# Designing a minibinder against a Piroplasmida small heat shock protein

Target sequence: MYKTQNKLSGENRRNHSEKPSVIYKPSTTVPQNTLLEIPPPKELENPITFNPTVDTFFDADNNKLVLLMELPGFSSTDINVECGWGELIISGPRNKDELYEKFGNNLDIHIRERKVGYFYRRFKLPNNAIDKSISVGYSNGILDIRIECSQFSEMRRVQIDAKA

Starting minibinder, 89 residues: GNYRETFNFDSNEDAQEFAEYIFYMFGLVPVEEDDEDANYVLIELYDEDGDMNLYTLEIEDGEITIELVEGDEDAFEYFAYVIGWYYDQ

In silico complex, binder last:
Amino acid sequence: MYKTQNKLSGENRRNHSEKPSVIYKPSTTVPQNTLLEIPPPKELENPITFNPTVDTFFDADNNKLVLLMELPGFSSTDINVECGWGELIISGPRNKDELYEKFGNNLDIHIRERKVGYFYRRFKLPNNAIDKSISVGYSNGILDIRIECSQFSEMRRVQIDAKA
Amino acid sequence: GNYRETFNFDSNEDAQEFAEYIFYMFGLVPVEEDDEDANYVLIELYDEDGDMNLYTLEIEDGEITIELVEGDEDAFEYFAYVIGWYYDQ
Repeated sequence: MYKTQNKLSGENRRNHSEKPSVIYKPSTTVPQNTLLEIPPPKELENPITFNPTVDTFFDADNNKLVLLMELPGFSSTDINVECGWGELIISGPRNKDELYEKFGNNLDIHIRERKVGYFYRRFKLPNNAIDKSISVGYSNGILDIRIECSQFSEMRRVQIDAKA
Repeated sequence: GNYRETFNFDSNEDAQEFAEYIFYMFGLVPVEEDDEDANYVLIELYDEDGDMNLYTLEIEDGEITIELVEGDEDAFEYFAYVIGWYYDQ
């Protein structure tokens, strides 16, 4: 156990004490056990035209993160899954010309509601996720991603005093 | 440069809750402290190259202020972008 006290150079009009109260650092001992969605990059080569629905949860009995994404009618080769550097990225195209490629160009379209274009969803891996353990399945229109997690010790809350 | 971002809430309690969500989102835990009278906190985050970025977070009048103390401007921009995205949800 150690204490860290740091004084910021260049005071910010808030110098009631010459020491900071708390330093927050990435944990190697407190598990998050959660996939948190983060925004896509500001600039993507393909604009996002739809968002597949997902469930994410922690399977405590097996100590795994699970992500289930509804992607009916996709080719598995069009679904891109990238895992590394603390992130999980799922993206891919749905070809807007699929109908014409399957059935030819002489179609009398009555209803066209299926989502097409491009999707991109990005998740931050928790600190205890084991990136190399990722397994990916696709069946019955469901993308099934599982990532093993390690376990850590307890967490403690710190109250931040607000200035009024 | 202007390496500072603010987020407004209806109360300091709401701001505190969001600050705790920030800590959770980035996997941050406090270093053990004897002093519970926090005027501000320091946040250490490391980029992909292993370089440290140091930010302050402070709550005042229902406002979270996050400021870059030391580190990379692009890393701060990303940090603020992610936080802002959640704030706007």

In the starting design, binder strands 2 and 3 pair with the target strand around Val22 to Lys25, while two helices meet the target loop from Gln32 to Lys42. All structures and binding outcomes here are predictions, with no affinity experiments behind them. Residues belong to the binder unless marked as the target's.

## Leu42Tyr

Q: What does a larger residue do in strand 3?

A: It is predicted to strengthen binding and becomes the working design. Tyrosine keeps leucine's packing on target Pro20 and Ile23 and its backbone hydrogen bonds. The ring may cover this nonpolar patch better, though the pose also shifts.

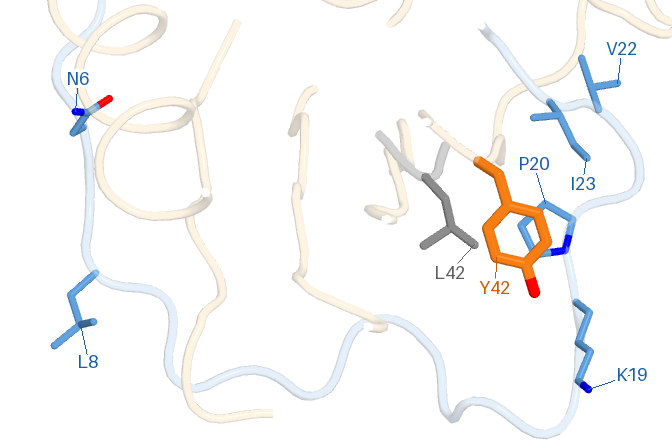
Leu42Tyr near target Pro20, Val22 and Ile23, with the old side chain gray, the new one orange and target residues blue. Each close-up shows one of several predicted models, with close polar atoms joined by dashes; the description keeps to bonds found in a majority of the models.

## Thr6Asn + Glu32Gln + Glu44Arg + Glu63Phe

Q: What follows from these four strand mutations?

A: A far weaker binder is expected, with no reliable placement on the target. Only Glu44 has steady contacts beforehand, including a salt bridge to target Lys25. Arginine could repel that lysine, but its effect is not isolated.

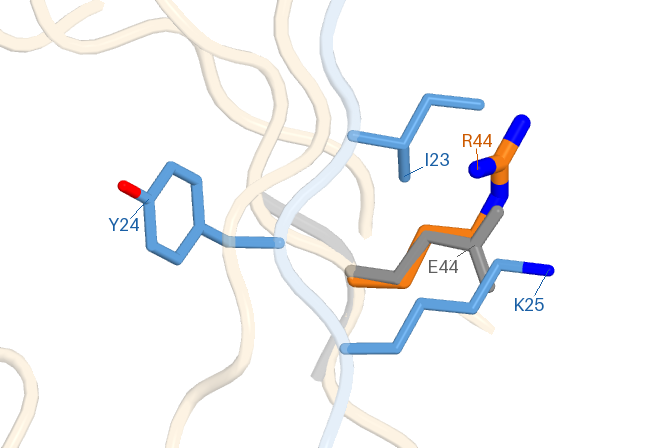
Glu44Arg, overlaid on the earlier pose, beside target Ile23, Tyr24 and Lys25.

## Phe23Tyr + Met25Glu + Ile43Met + Tyr87Arg

Q: How does this largely helical set fare?

A: It is predicted to weaken binding greatly, leaving the pose uncertain. In the working design, Phe23 rests on target Tyr24 and Met25 on target Leu36. Adding a hydroxyl and a charge at these greasy contacts may be costly.

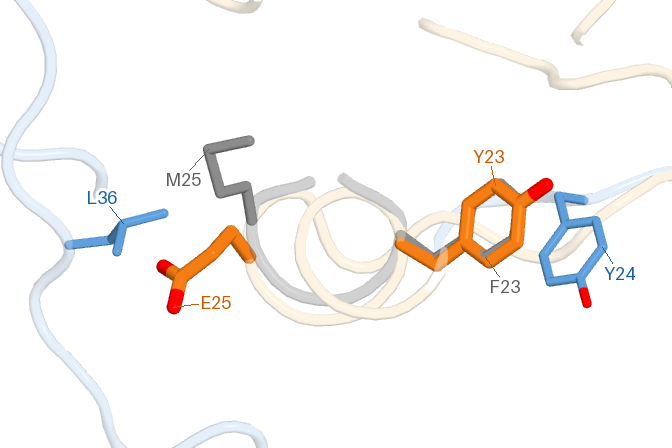
Met25Glu and Phe23Tyr, overlaid on the earlier pose, with target Tyr24 and Leu36.

## Tyr40Phe + Glu44Tyr + Glu48Asp + Glu67Asp

Q: What if two aromatics and two aspartates go in?

A: The design is expected to be a weaker binder. Position 40 keeps target Pro20 but loses Arg14 and Lys19, Tyr44 cannot form the salt bridge, and Asp48 leaves target Trp85. A new salt bridge from Asp67 to target Arg14 apparently does not compensate.

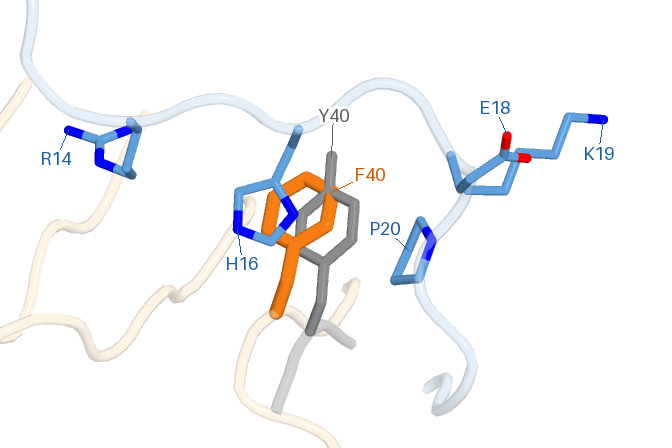
Tyr40Phe with target Arg14, Lys19 and Pro20.

## Tyr24Phe + Asp34Leu + Tyr46Pro

Q: What comes of three less polar side chains?

A: Together they are predicted to strengthen binding, and all are carried forward. Asp34 has no steady contact, whereas Leu34 lies against target Pro20 and Ile23 and hydrogen-bonds to target Ser21 through the backbone. Phe24 gives up a hydrogen bond to target Thr34 but keeps its packing, and Pro46 only grazes target Pro26. Leucine's added nonpolar contact is a plausible, unisolated cause.

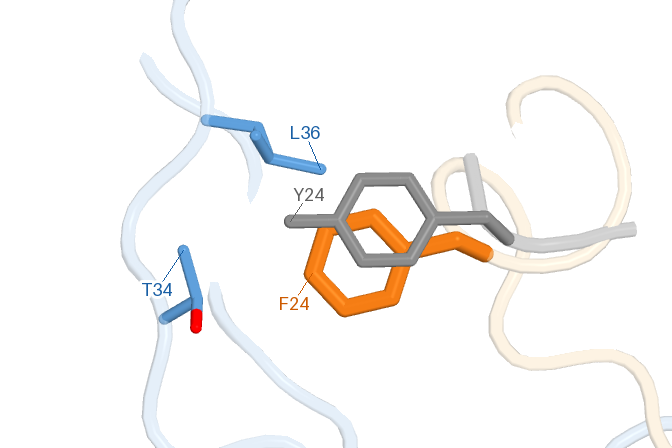
Tyr24Phe beside target Thr34 and Leu36.

## Glu5Arg + Asn8Ala + Asp35Phe + Asp88Ala

Q: How does replacing three acids and an asparagine turn out?

A: Predicted binding weakens. Of the four, only the loop residue Asp35 steadily touches the target. Phenylalanine stays on target Lys19 but loses hydrogen bonds to target Ser17 and Pro20, suggesting that this spot suits a small polar residue.

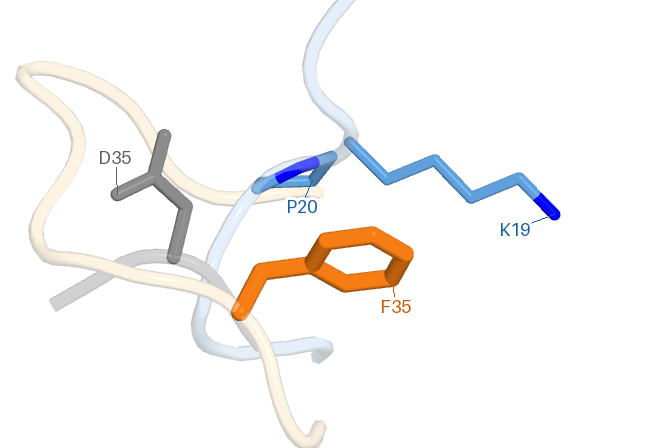
Asp35Phe with target Lys19 and Pro20, the old binder overlaid on the new pose.

## Ile43Val

Q: Does one carbon matter in strand 3?

A: Predicted binding is essentially unchanged, and the mutation is not kept here. Both side chains suit a strand and only brush target Tyr24.

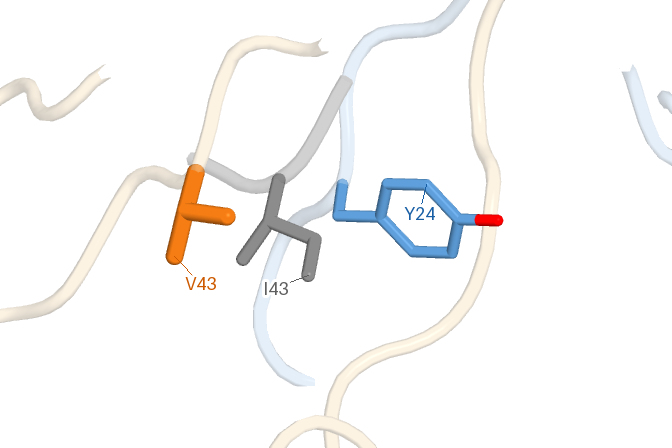
Ile43Val beside target Tyr24.

## Pro30Leu + Glu44Met + Leu45Met

Q: What do these mutations in the pairing strands do?

A: They are predicted to weaken binding sharply. Leu30 adds contact with target Val22 and Met45 stays on target Pro26, but Met44 trades target Lys25 for Ile23. The pose shifts and Phe24 loses target Gln32 and Thr34, so the damage may extend beyond the mutated sites.

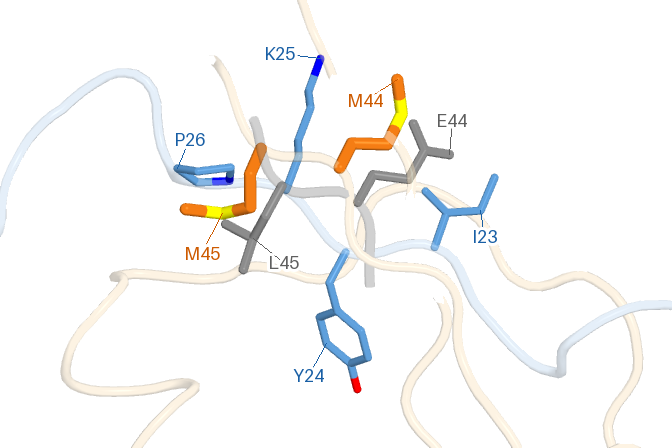
Glu44Met and Leu45Met along target Ile23 to Pro26.

## Glu5Phe + Ile43Phe + Glu44Arg + Tyr87Phe

Q: And three phenylalanines with an arginine?

A: This is expected to be a much weaker binder. The rings gain contacts with the target's N-terminus and Tyr24, but Arg44 puts positive charge beside target Lys25. Repulsion may outweigh the extra packing.

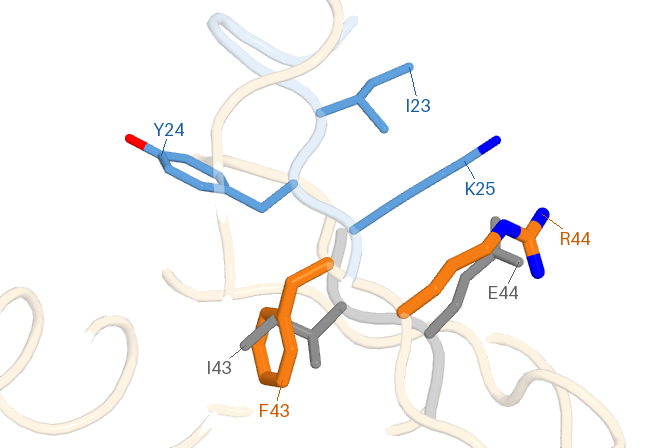
Glu44Arg and Ile43Phe with target Ile23, Tyr24 and Lys25.

## Asn8Ser + Tyr21Leu + Ile43Val + Ala75Ser

Q: What about four mutations with little target contact?

A: A stronger binder is expected, and this becomes the working design. Ser8 skims target Lys3, Leu21 loses a faint touch on target Leu36, Val43 still brushes target Tyr24, and Ser75 makes no steady contact. These contacts do not explain the gain, which comes even as Glu44 loses its salt bridge.

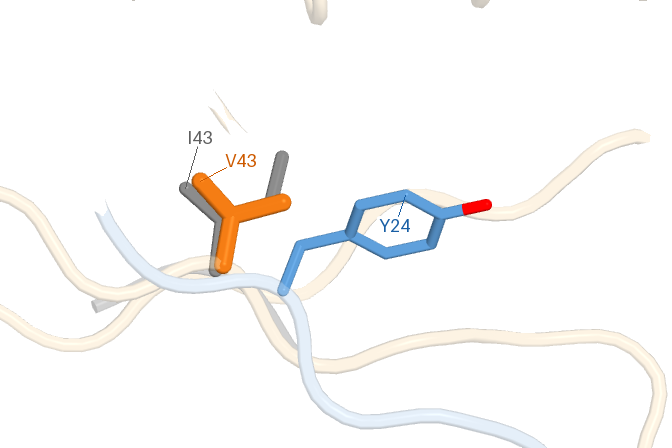
Ile43Val next to target Tyr24.

## Val31Ile + Glu32Val + Glu44Lys + Val82Glu

Q: What happens when charges are redistributed?

A: Predicted binding falls steeply. Lys44 sits near the like charge of target Lys25, Val32 loses backbone pairing with target Ile23, and Glu82 in helix 2 loses the nonpolar target Ile38. Any of these could contribute, despite Ile31 gaining packing on target Ile23.

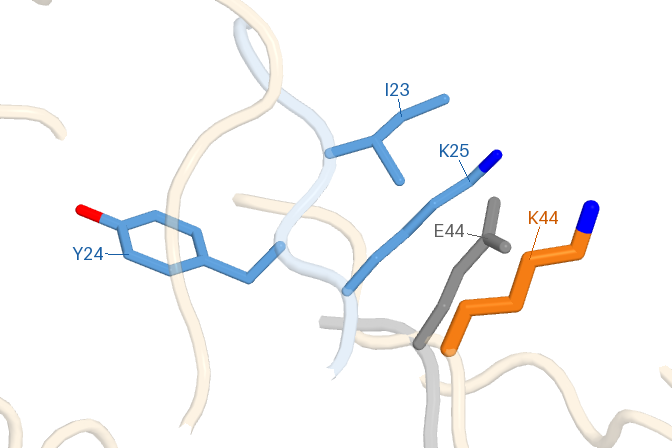
Glu44Lys beside target Ile23, Tyr24 and Lys25.

## Phe7Ala + Phe26Tyr + Ala38Ser + Glu67Asp

Q: How do these scattered mutations compare?

A: Binding is predicted to stay about level, so the working design stands. Ala7 loses target Tyr2, Ser38 loosens on target Pro20 and Ser21, Asp67 loses faint contacts, and Tyr26 remains on target Lys124. New contact between Tyr78 and target Arg122 may offset the losses.

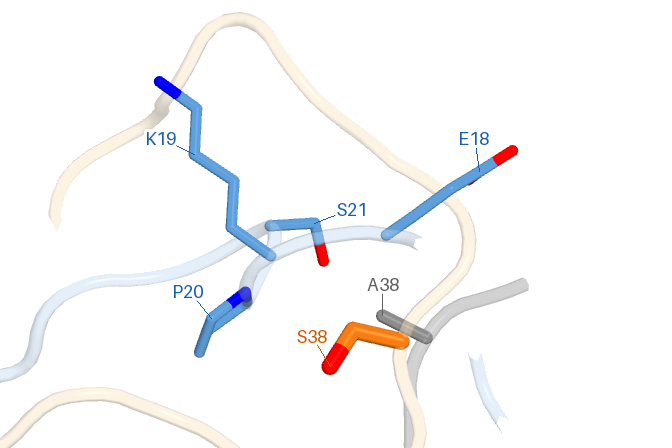
Ala38Ser with target Lys19, Pro20 and Ser21.

## Asn39Asp + Tyr40Phe + Tyr81Glu + Tyr86Phe

Q: What if three tyrosines and an asparagine are replaced?

A: The set is predicted to weaken binding severely. Glu81 abandons tyrosine's hold on target Pro39, Pro40 and Lys42, and Phe86 loses the hydrogen bond to target Glu37. Phe40 also loses hydrogen bonds, while Asp39 makes no steady contact. Helix 2's loosened grip is a likely contributor.

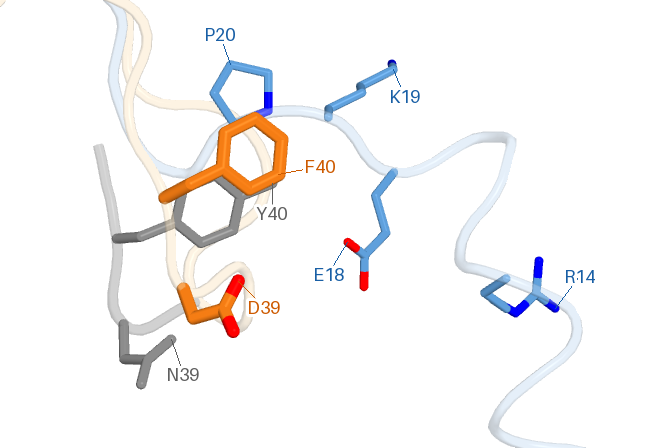
Tyr40Phe and Asn39Asp near target Arg14, Glu18, Lys19 and Pro20.

## Tyr40Trp

Q: How does tryptophan do at position 40?

A: Little change in binding is predicted, and tyrosine stays. Trp40 keeps its packing on target Lys19 and Pro20 but loses contact with target Arg14 and hydrogen bonds to the target backbone at Glu18 and Lys19. The hydroxyl thus seems dispensable, at least with a larger ring.

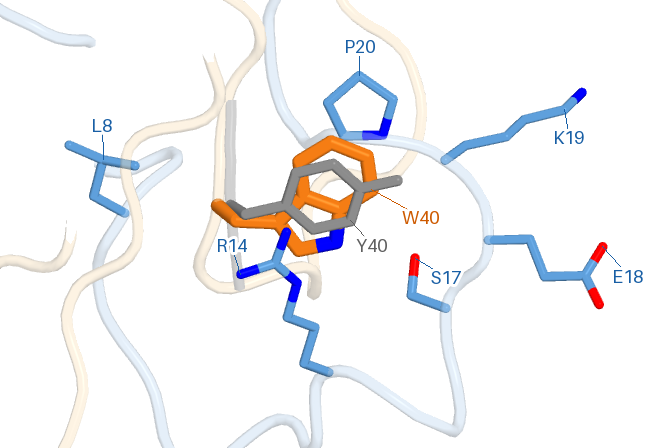
Tyr40Trp with target Arg14, Lys19 and Pro20, the old binder overlaid on the new pose.

## Phe7Ala + Met25Val + Leu34His + Glu58Gln

Q: What results from mutating these four contact residues?

A: A far weaker binder is expected. His34 loses all of leucine's steady contacts, and Gln58 loses a salt bridge to target Arg14. Val25 still meets target Leu36. Ala7 again loses target Tyr2, which is tolerated in an earlier set, so positions 34 and 58 are likelier causes.

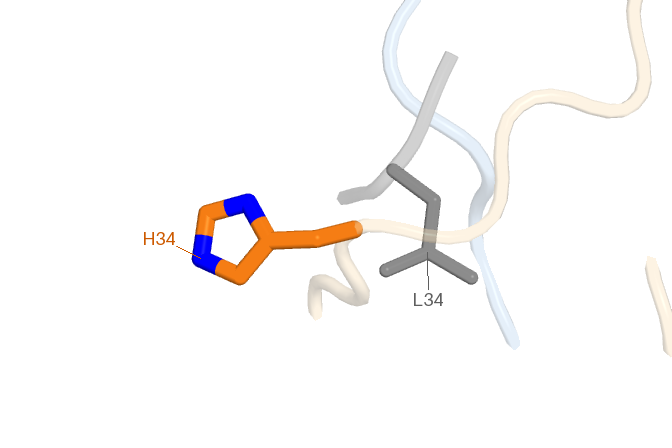
Leu34His, with the old binder overlaid on the new pose.

## The final design

The best design carries Asn8Ser + Tyr21Leu + Tyr24Phe + Asp34Leu + Leu42Tyr + Ile43Val + Tyr46Pro + Ala75Ser. It is predicted to bind far more strongly than the start, with a confidently modelled interface.

Final sequence: GNYRETFSFDSNEDAQEFAELIFFMFGLVPVEELDEDANYVYVELPDEDGDMNLYTLEIEDGEITIELVEGDEDSFEYFAYVIGWYYDQ

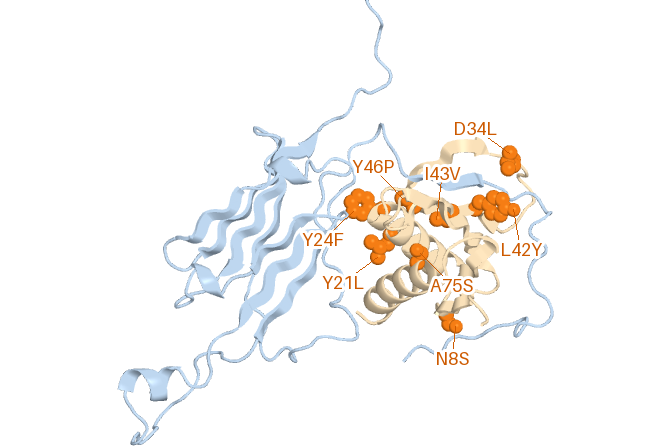
The final complex, with the target pale blue, the binder pale orange and side chains that differ from the start as orange spheres.

## What this target wants

The predictions favor backbone pairing on both sides of the target strand, through binder positions 29, 31, 32, 42 and 44. They favor Tyr42 and Leu34 over target Pro20 and Ile23, tyrosine or tryptophan at 40, and nonpolar residues at 23 to 25 against target Tyr24 and Leu36. Along target Glu37 to Lys42, they favor Tyr81, Val82, Trp85 and Tyr86.

Acidic residues appear to suit positions 35, 44 and 58, near target Lys19, Lys25 and Arg14. Every set replacing Glu44 is predicted to bind more weakly, although its salt bridge is not essential. The predictions argue against positive charge at 44, glutamate at 25, 81 or 82, and histidine at 34. Only Leu42Tyr shows a predicted gain on its own; the other preferences rest mostly on modelled contacts and grouped mutations.